Q: What is the target, and where is its site?

A: It is a MerR-type helix-turn-helix domain-containing protein from Sphingomonadaceae. The site combines helices and loops, mixing hydrophobic and polar residues.

Q: The target sequence is MPQTLPDLDLSYGQMLWAIGEGQEPDSVRRDQSRYLRRLGIPSSAQTPSGSGYHLRYNFYDLVETAVALRALSLRSRPKDIAAVLVNEREEFRKNVKKAWFNLPDNVLSQPWVKSRGKQRPLLGDSYFVRVHDRRSEKWGKLDVAWLDDKALKVELFDPVERFPDGESRALIPLSRLMIVCTAWALEVSNS

The starting nanobody, numbered sequentially like the target, is EVQLVESGGGLVQPGGSLRLSCTTSTSNFSLYTLGWYRQAPGKQRELVASITWKGSTDYADSMKGRFTISRDNARNTVFLEMNNLTTEDTAVYYCNAFLYLGGILERDYWGQGTQVTVSS

Computed backbone of the complex, before any changes:
Amino acid sequence: MPQTLPDLDLSYGQMLWAIGEGQEPDSVRRDQSRYLRRLGIPSSAQTPSGSGYHLRYNFYDLVETAVALRALSLRSRPKDIAAVLVNEREEFRKNVKKAWFNLPDNVLSQPWVKSRGKQRPLLGDSYFVRVHDRRSEKWGKLDVAWLDDKALKVELFDPVERFPDGESRALIPLSRLMIVCTAWALEVSNS
Amino acid sequence: EVQLVESGGGLVQPGGSLRLSCTTSTSNFSLYTLGWYRQAPGKQRELVASITWKGSTDYADSMKGRFTISRDNARNTVFLEMNNLTTEDTAVYYCNAFLYLGGILERDYWGQGTQVTVSS
């Protein structure tokens, strides 16, 4: 059985709406996203001509933009996160596919349950983007990791090992972000 | 409007075989869990078989080994292959397409049904 990625065809506004979980972006978010486009995020914004205006955005564009914007909310500079994502775009896309196809079977399709309960998006046992501090030897490199619940707790609650001289690292929940953004993207695109 | 259209039903003798098909117009068909249900006169609708987006299948115990569910994502189609049919298999068979995503999106579509009659 061949697996496929979500088939999305979004306007720029729809993409931002989906990333905002159904909310219109405020002026700050709009400015950030415009600047990210000038820096090459998402990939479809880097067309040789006719750049940016009325372009259509796919699943990779959605996830790339969502990761970049989340990194900004965690205090990454736009140029720093954009450089990582642009320079290692092919590797990022491989990790996006891996994270998507590694989702549990029931994430997209509940077992035959009639309850009104909603399935919670993943938190542990999924993929994360680790955004490194400038003092890290991994600075400027893409770092995507699988974290089970135990490893995630270590990443969140052991700052001494990560801050011998004040170094810090942010975690972006890639798998969960993909689920949430895709759900909203499907809602707004009538697909 | 999403429509699921069943076909392939009809009259068949005991021991015979039928192949049901269900075609739909929905985008992102490959993300849906697809299923076949049936309802005999005077009975509740019951699951026959389901297949998830990853291809994992589930069958009602009484159908296991006789029925096979499969999907063709390129043609937006789900199939039910029914072998060794008995009069107890007489029912209206319904196609179902279900998508649930993180408590944000829920889509649950049903076909109009196709009659299968096994006459002894």
């Amino acid at each position: 059985m061949p697996q496929t990625l979500p088939d999305l065809d979004l306007s720029y506004g729809q993409m931002l709406w989906a990333i905002g979980e159904g909310q219109e972006p405020d002026s700050v978010r709009r400015d950030q996203s415009r600047y990210l486009r000038r820096l090459g995020i998402p990939s479809s914004a880097q067309t040789p001509s006719g750049s940016g205006y009325h372009l259509r955005y796919n699943f990779y564009d959605l996830v790339e933009t969502a990761v970049a914007l989340r990194a900004l909310s965690l205090r990454s500079r736009p140029k720093d996160i954009a450089a990582v994502l642009v320079n290692e775009r092919e590797e990022f896309r491989k990790n996006v596919k891996k994270a998507w196809f590694n989702l549990p079977d029931n994430v997209l399709s509940q077992p035959w349950v009639k309850s009104r309960g909603k399935q919670r998006p993943l938190l542990g046992d999924s993929y994360f983007v680790r955004v490194h501090d400038r003092r890290s030897e991994k600075w400027g490199k893409l770092d995507v990791a699988w974290l089970d619940d135990k490893a995630l707790k270590v990443e969140l609650f052991d700052p001494v090992e990560r801050f011998p001289d004040g170094e810090s690292r942010a975690l972006i929940p890639l798998s969960r972000l993909m689920i949430v953004c895709t759900a909203w993207a499907l809602e707004v695109s009538n697909s | 409007e999403v429509q699921l259209v069943e076909s392939g039903g009809g009259l068949v003798q005991p021991g015979g075989s039928l192949r049901l098909s269900c075609t739909t117009s929905t985008s992102n068909f490959s993300l849906y869990t697809l299923g076949w249900y049936r309802q005999a006169p005077g009975k509740q609708r019951e699951l026959v078989a389901s297949i998830t987006w990853k291809g994992s299948t589930d069958y009602a115990d009484s159908m296991k080994g006789r029925f096979t569910i499969s999907r063709d994502n390129a043609r937006n189609t789900v199939f039910l292959e029914m072998n060794n049919l008995t009069t107890e298999d007489t029912a209206v068979y319904y196609c179902n397409a279900f998508l649930y995503l993180g408590g944000i999106l829920e889509r649950d579509y049903w076909g109009q049904g196709t009659q299968v009659t096994v006459s002894s």

How certain are the answers?

A: All structures and binding effects are computed rather than measured, and may be mistaken.

Q: In the first round, is binder mutation Gly55Pro+Leu101Tyr predicted to leave affinity intact?

A: No, predicted affinity drops sharply, with no reliable pose. In the starting binder, Gly55 has no steady contact, while CDR3's Leu101 rests against target Leu108 and Ala183. Proline may strain CDR2, or tyrosine may crowd that hydrophobic patch.

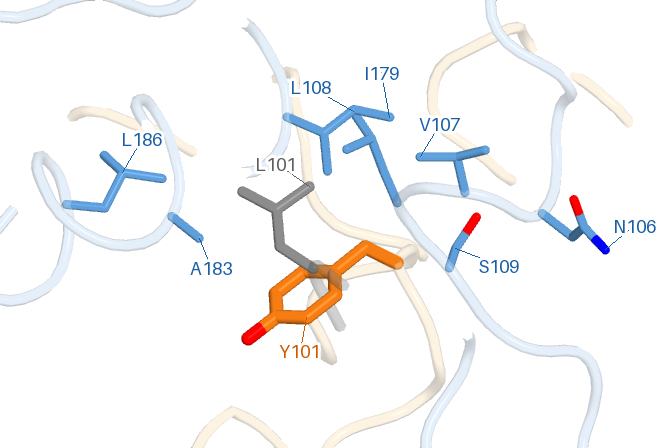
Leu101Tyr overlaid on the starting pose near target Leu108 and Ala183, with old side chains gray, new ones orange and target residues blue. Only one of the repeated predictions is pictured each time, with dashes for its possible hydrogen bonds; some don't hold up in repeat predictions, and the text doesn't count them.

Q: How should Asn28His+Lys54Val rank against the running best?

A: Far below it in predicted binding. The binder's Asn28, in CDR1, hydrogen-bonds to target Asp7's backbone, and its Lys54, in CDR2, to the backbones of target Phe101 and Leu103. The variant's placement is uncertain, but valine's side chain cannot make such bonds.

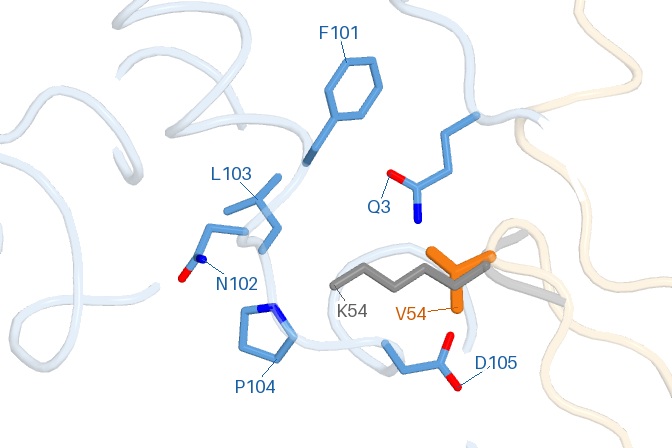
Lys54Val overlaid on the starting pose near target Phe101, Leu103 and Asp105.

Q: Is Ser56Phe+Gly103Ala expected to disrupt association?

A: Yes, severely, leaving no dependable pose. Binder Ser56 only grazes target Asp105, and binder Gly103 has no steady partner, so lost contacts explain little. Added bulk or reduced loop flexibility might matter.

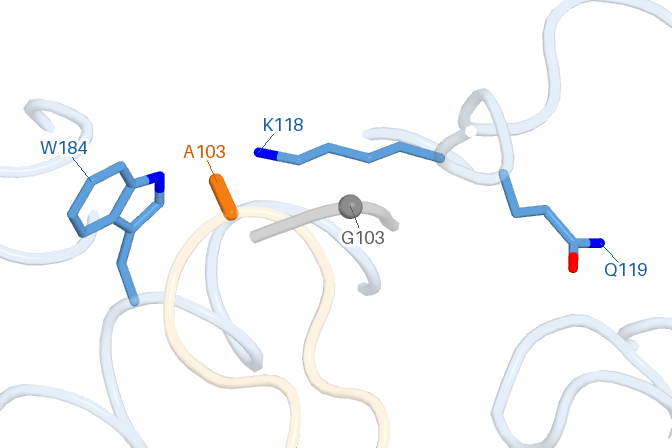
Gly103Ala overlaid on the starting pose near target Lys118, Gln119 and Trp184.

Q: Does predicted affinity survive Asn28Tyr+Tyr100Trp?

A: No, it falls steeply, and the binder cannot be placed confidently. Larger rings replace the amide that bonds to target Asp7 and the CDR3 tyrosine lying against target Gln110. Either could be too bulky.

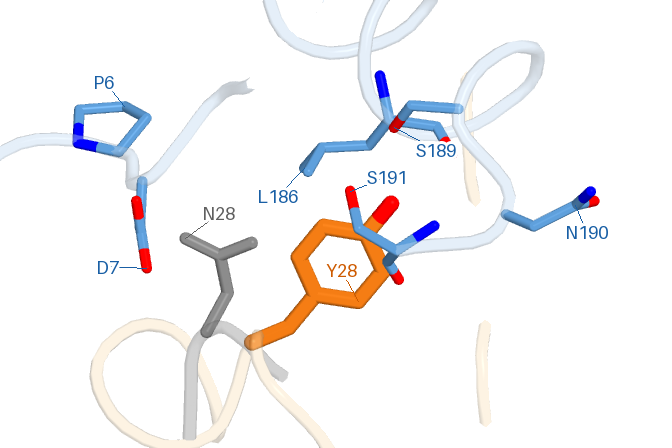
Asn28Tyr overlaid on the starting pose near target Pro6, Asp7 and Leu186.

Q: Where should Tyr100Gln+Leu101Asp rank?

A: Far below the running best, with no trustworthy predicted pose. The ring beside target Gln110 goes, and a charge replaces the leucine against target Leu108 and Ala183. Burying aspartate there is probably costly, though neither mutation is isolated.

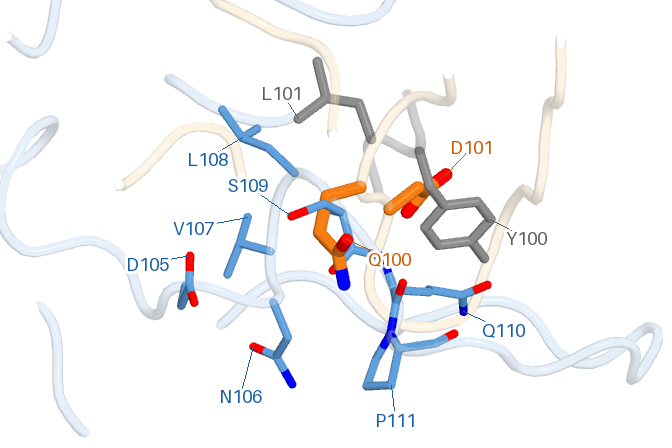
Tyr100Gln+Leu101Asp overlaid on the starting pose near target Leu108 and Gln110.

Q: Does Trp53Val+Lys54Trp disrupt the modelled association?

A: Yes, badly, and no clear pose emerges. Binder Trp53 nestles against target Trp100, Leu103 and Leu108 and hydrogen-bonds to target Asp105's backbone. Valine probably cannot fill that space, while tryptophan at 54 is unlikely to reproduce lysine's bonds.

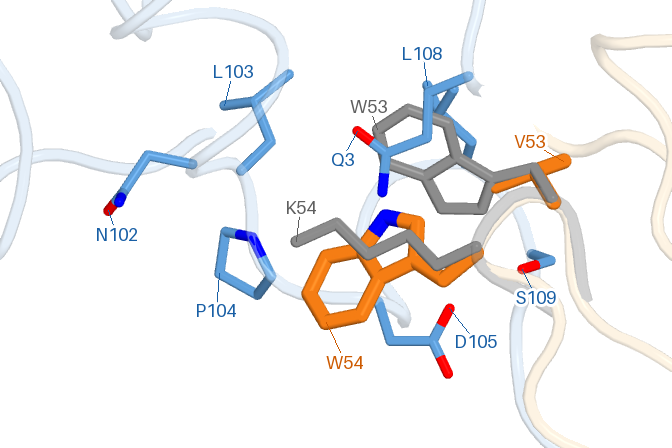
Trp53Val+Lys54Trp overlaid on the starting pose near target Leu103, Asp105 and Leu108.

Q: Is affinity expected to hold with Asn28Glu+Tyr100Arg?

A: No, a large drop is predicted, without a settled pose. Glutamate cannot donate asparagine's hydrogen bond to target Asp7's backbone and may be repelled by that acidic residue. Arginine also puts a long, charged chain beside target Gln110.

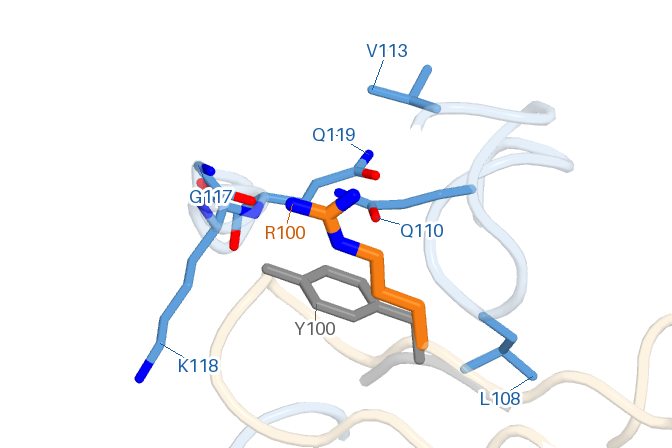
Tyr100Arg overlaid on the starting pose near target Gln110 and Lys118.

Q: How should Ser50Thr+Gly102Asn compare with the running best?

A: Predicted binding is far weaker, and the pose uncertain. Binder Ser50 touches and hydrogen-bonds to target Trp112, while binder Gly102 brushes target Val107 and Ile179. Threonine keeps a hydroxyl but adds a branch, and asparagine may be too polar for those hydrophobic neighbors.

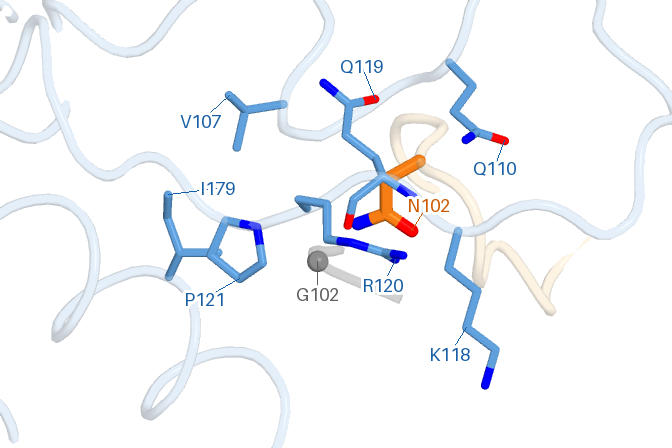
Gly102Asn overlaid on the starting pose near target Val107 and Ile179.

Q: Is Ser50Gly+Gly102Glu predicted to disrupt association?

A: Yes, strongly, with no convincing pose. Glycine removes the hydroxyl facing target Trp112, and glutamate brings charge toward target Val107 and Ile179. Either could be responsible.

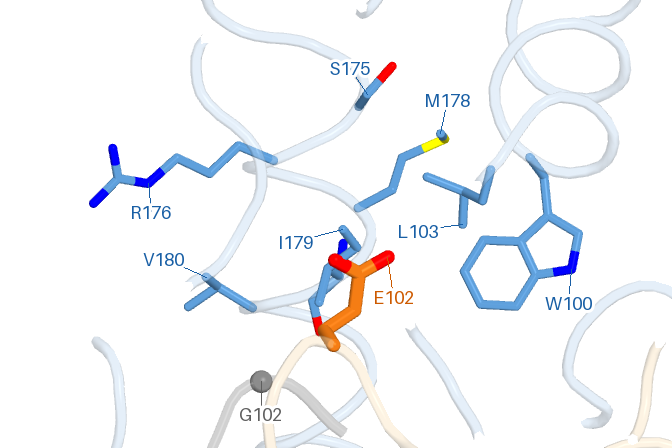
Gly102Glu overlaid on the starting pose near target Ile179 and Val180.

Q: Does Ser27Gln+Asp58Phe preserve predicted affinity?

A: No, it plunges, and the binder's position is unresolved. Binder Ser27 has no steady contact and binder Asp58 only skims target Trp112, so the contacts do not explain this.

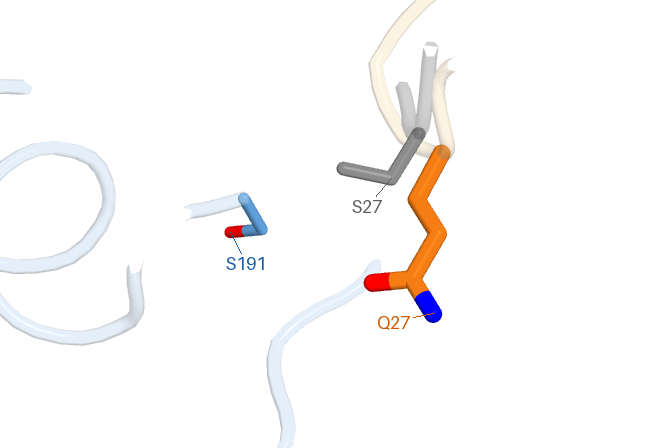
Ser27Gln overlaid on the starting pose near target Ser191.

Q: Where should Lys54Arg+Phe98Tyr rank?

A: About level with the running best in predicted binding, so it is not carried forward. Arginine keeps lysine's bonds to the backbones of target Phe101 and Leu103 and also reaches that of target Trp100. Binder Tyr98 loses phenylalanine's faint contact with target Gln110. The pose shifts: binder Trp53 trades target Leu108 for Asp105 and Val107, and binder Ile104 leaves target Val180 and Ala183. Gains and losses may cancel.

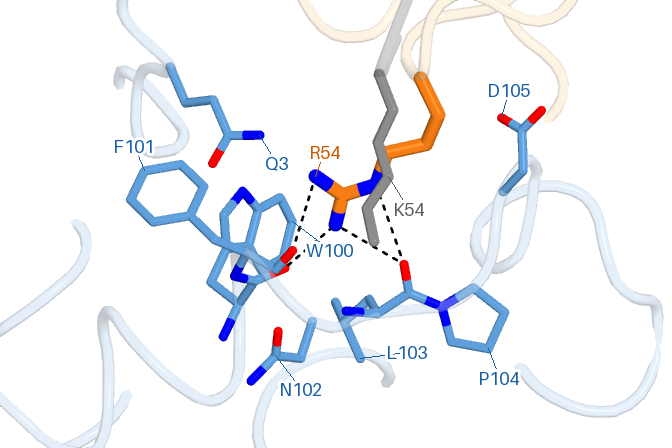
Lys54Arg beside target Trp100, Phe101, Leu103 and Asp105.

Q: Is Asn28Met+Ile51Val expected to disrupt association?

A: Yes, heavily, and no firm pose remains. Methionine cannot donate the hydrogen bond to target Asp7's backbone. Binder Ile51 has no steady contact, although shortening it could affect CDR2 indirectly.

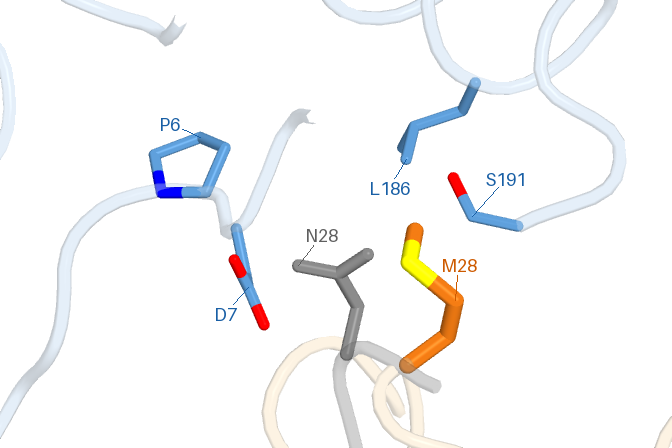
Asn28Met overlaid on the starting pose near target Pro6 and Asp7.

Q: Does Tyr100Ala+Gly102Pro leave predicted affinity intact?

A: Predicted affinity actually increases, making this the running best. Alanine gives up tyrosine's contact with target Gln110 and lightly touches target Val107, Leu108 and Ser109. Proline sits against target Trp112, whereas glycine only brushed target Val107 and Ile179. Binder Trp53 also gains target Val107. A smaller residue and a stiffer, nonpolar turn may seat CDR3 better, but their contributions cannot be separated.

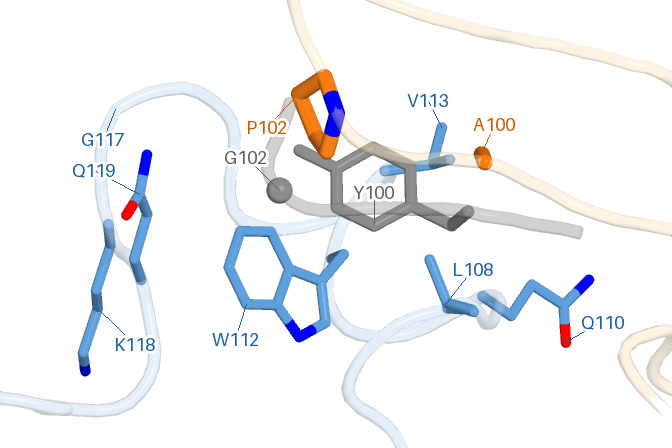
Tyr100Ala+Gly102Pro beside target Leu108, Gln110 and Trp112.

Q: How should Pro102Gly+Ile104Asp rank against that design?

A: Far below it in predicted binding, with no credible pose. Glycine removes the ring against target Trp112, and aspartate replaces the isoleucine against target Ala183 and Trp184. The starting design accommodates glycine, so the charge seems the likelier cause, though that is unproven.

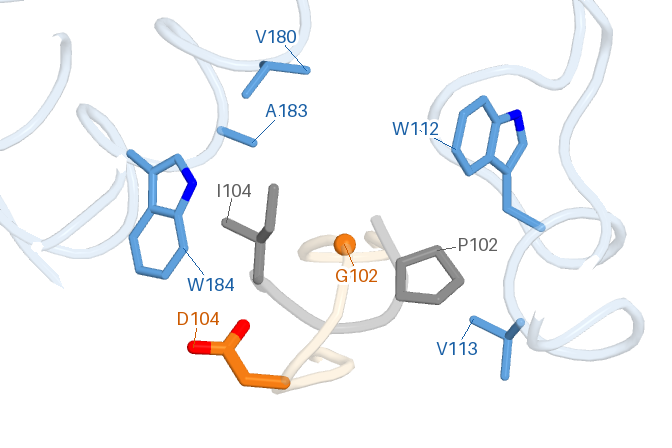
Pro102Gly+Ile104Asp overlaid on the running best's pose near target Trp112, Ala183 and Trp184.

Q: Is Leu105Lys+Arg107Leu predicted to disrupt association?

A: No, it is predicted to promote association, and becomes the running best. In CDR3, Leu105 lay against target Leu186 and Glu187; lysine instead forms a salt bridge with that glutamate. Binder Leu107 loses arginine's bonds to the backbones of target Leu186 and Ser191 and just grazes target Asn190. Binder Ala100 settles against target Leu108, and binder Leu101 gains target Leu186. The charge pairing plausibly helps, but neither mutation is tested alone.

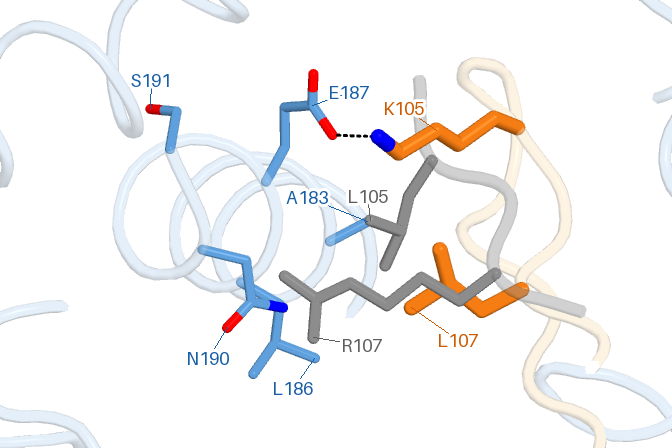
Leu105Lys+Arg107Leu beside target Leu186, Glu187 and Asn190.

Q: Which design is best overall?

A: The one carrying Tyr100Ala+Gly102Pro+Leu105Lys+Arg107Leu, which has a confidently modelled interface and far better predicted binding than the start.

Its sequence is EVQLVESGGGLVQPGGSLRLSCTTSTSNFSLYTLGWYRQAPGKQRELVASITWKGSTDYADSMKGRFTISRDNARNTVFLEMNNLTTEDTAVYYCNAFLALPGIKELDYWGQGTQVTVSS

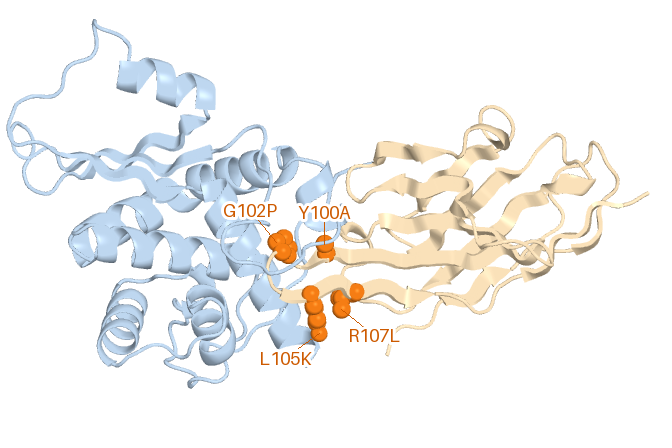
The final complex, target pale blue and binder pale orange, with mutated side chains as orange spheres.

Q: What does this target want from a binder?

A: The predictions favor keeping polar contacts in CDR1, with Asn28 bonding to target Asp7's backbone and Ser30 to target Thr4. In CDR2, they favor Thr52 bonding to target Asp105, a large aromatic at 53 against target Trp100, Leu103 and Leu108, and lysine or arginine at 54 reaching the target backbone.

In CDR3, they favor small Ala100 against target Leu108, Pro102 against target Trp112, aliphatic Leu101 and Ile104 around target Ala183, and Lys105 paired with target Glu187, alongside Leu107.

Since the mutations come in pairs, the cautions are tentative: avoid replacing binder Asn28, adding bulk at 100 or 101, or putting acidic side chains at 101, 102 or 104, where the target is largely hydrophobic.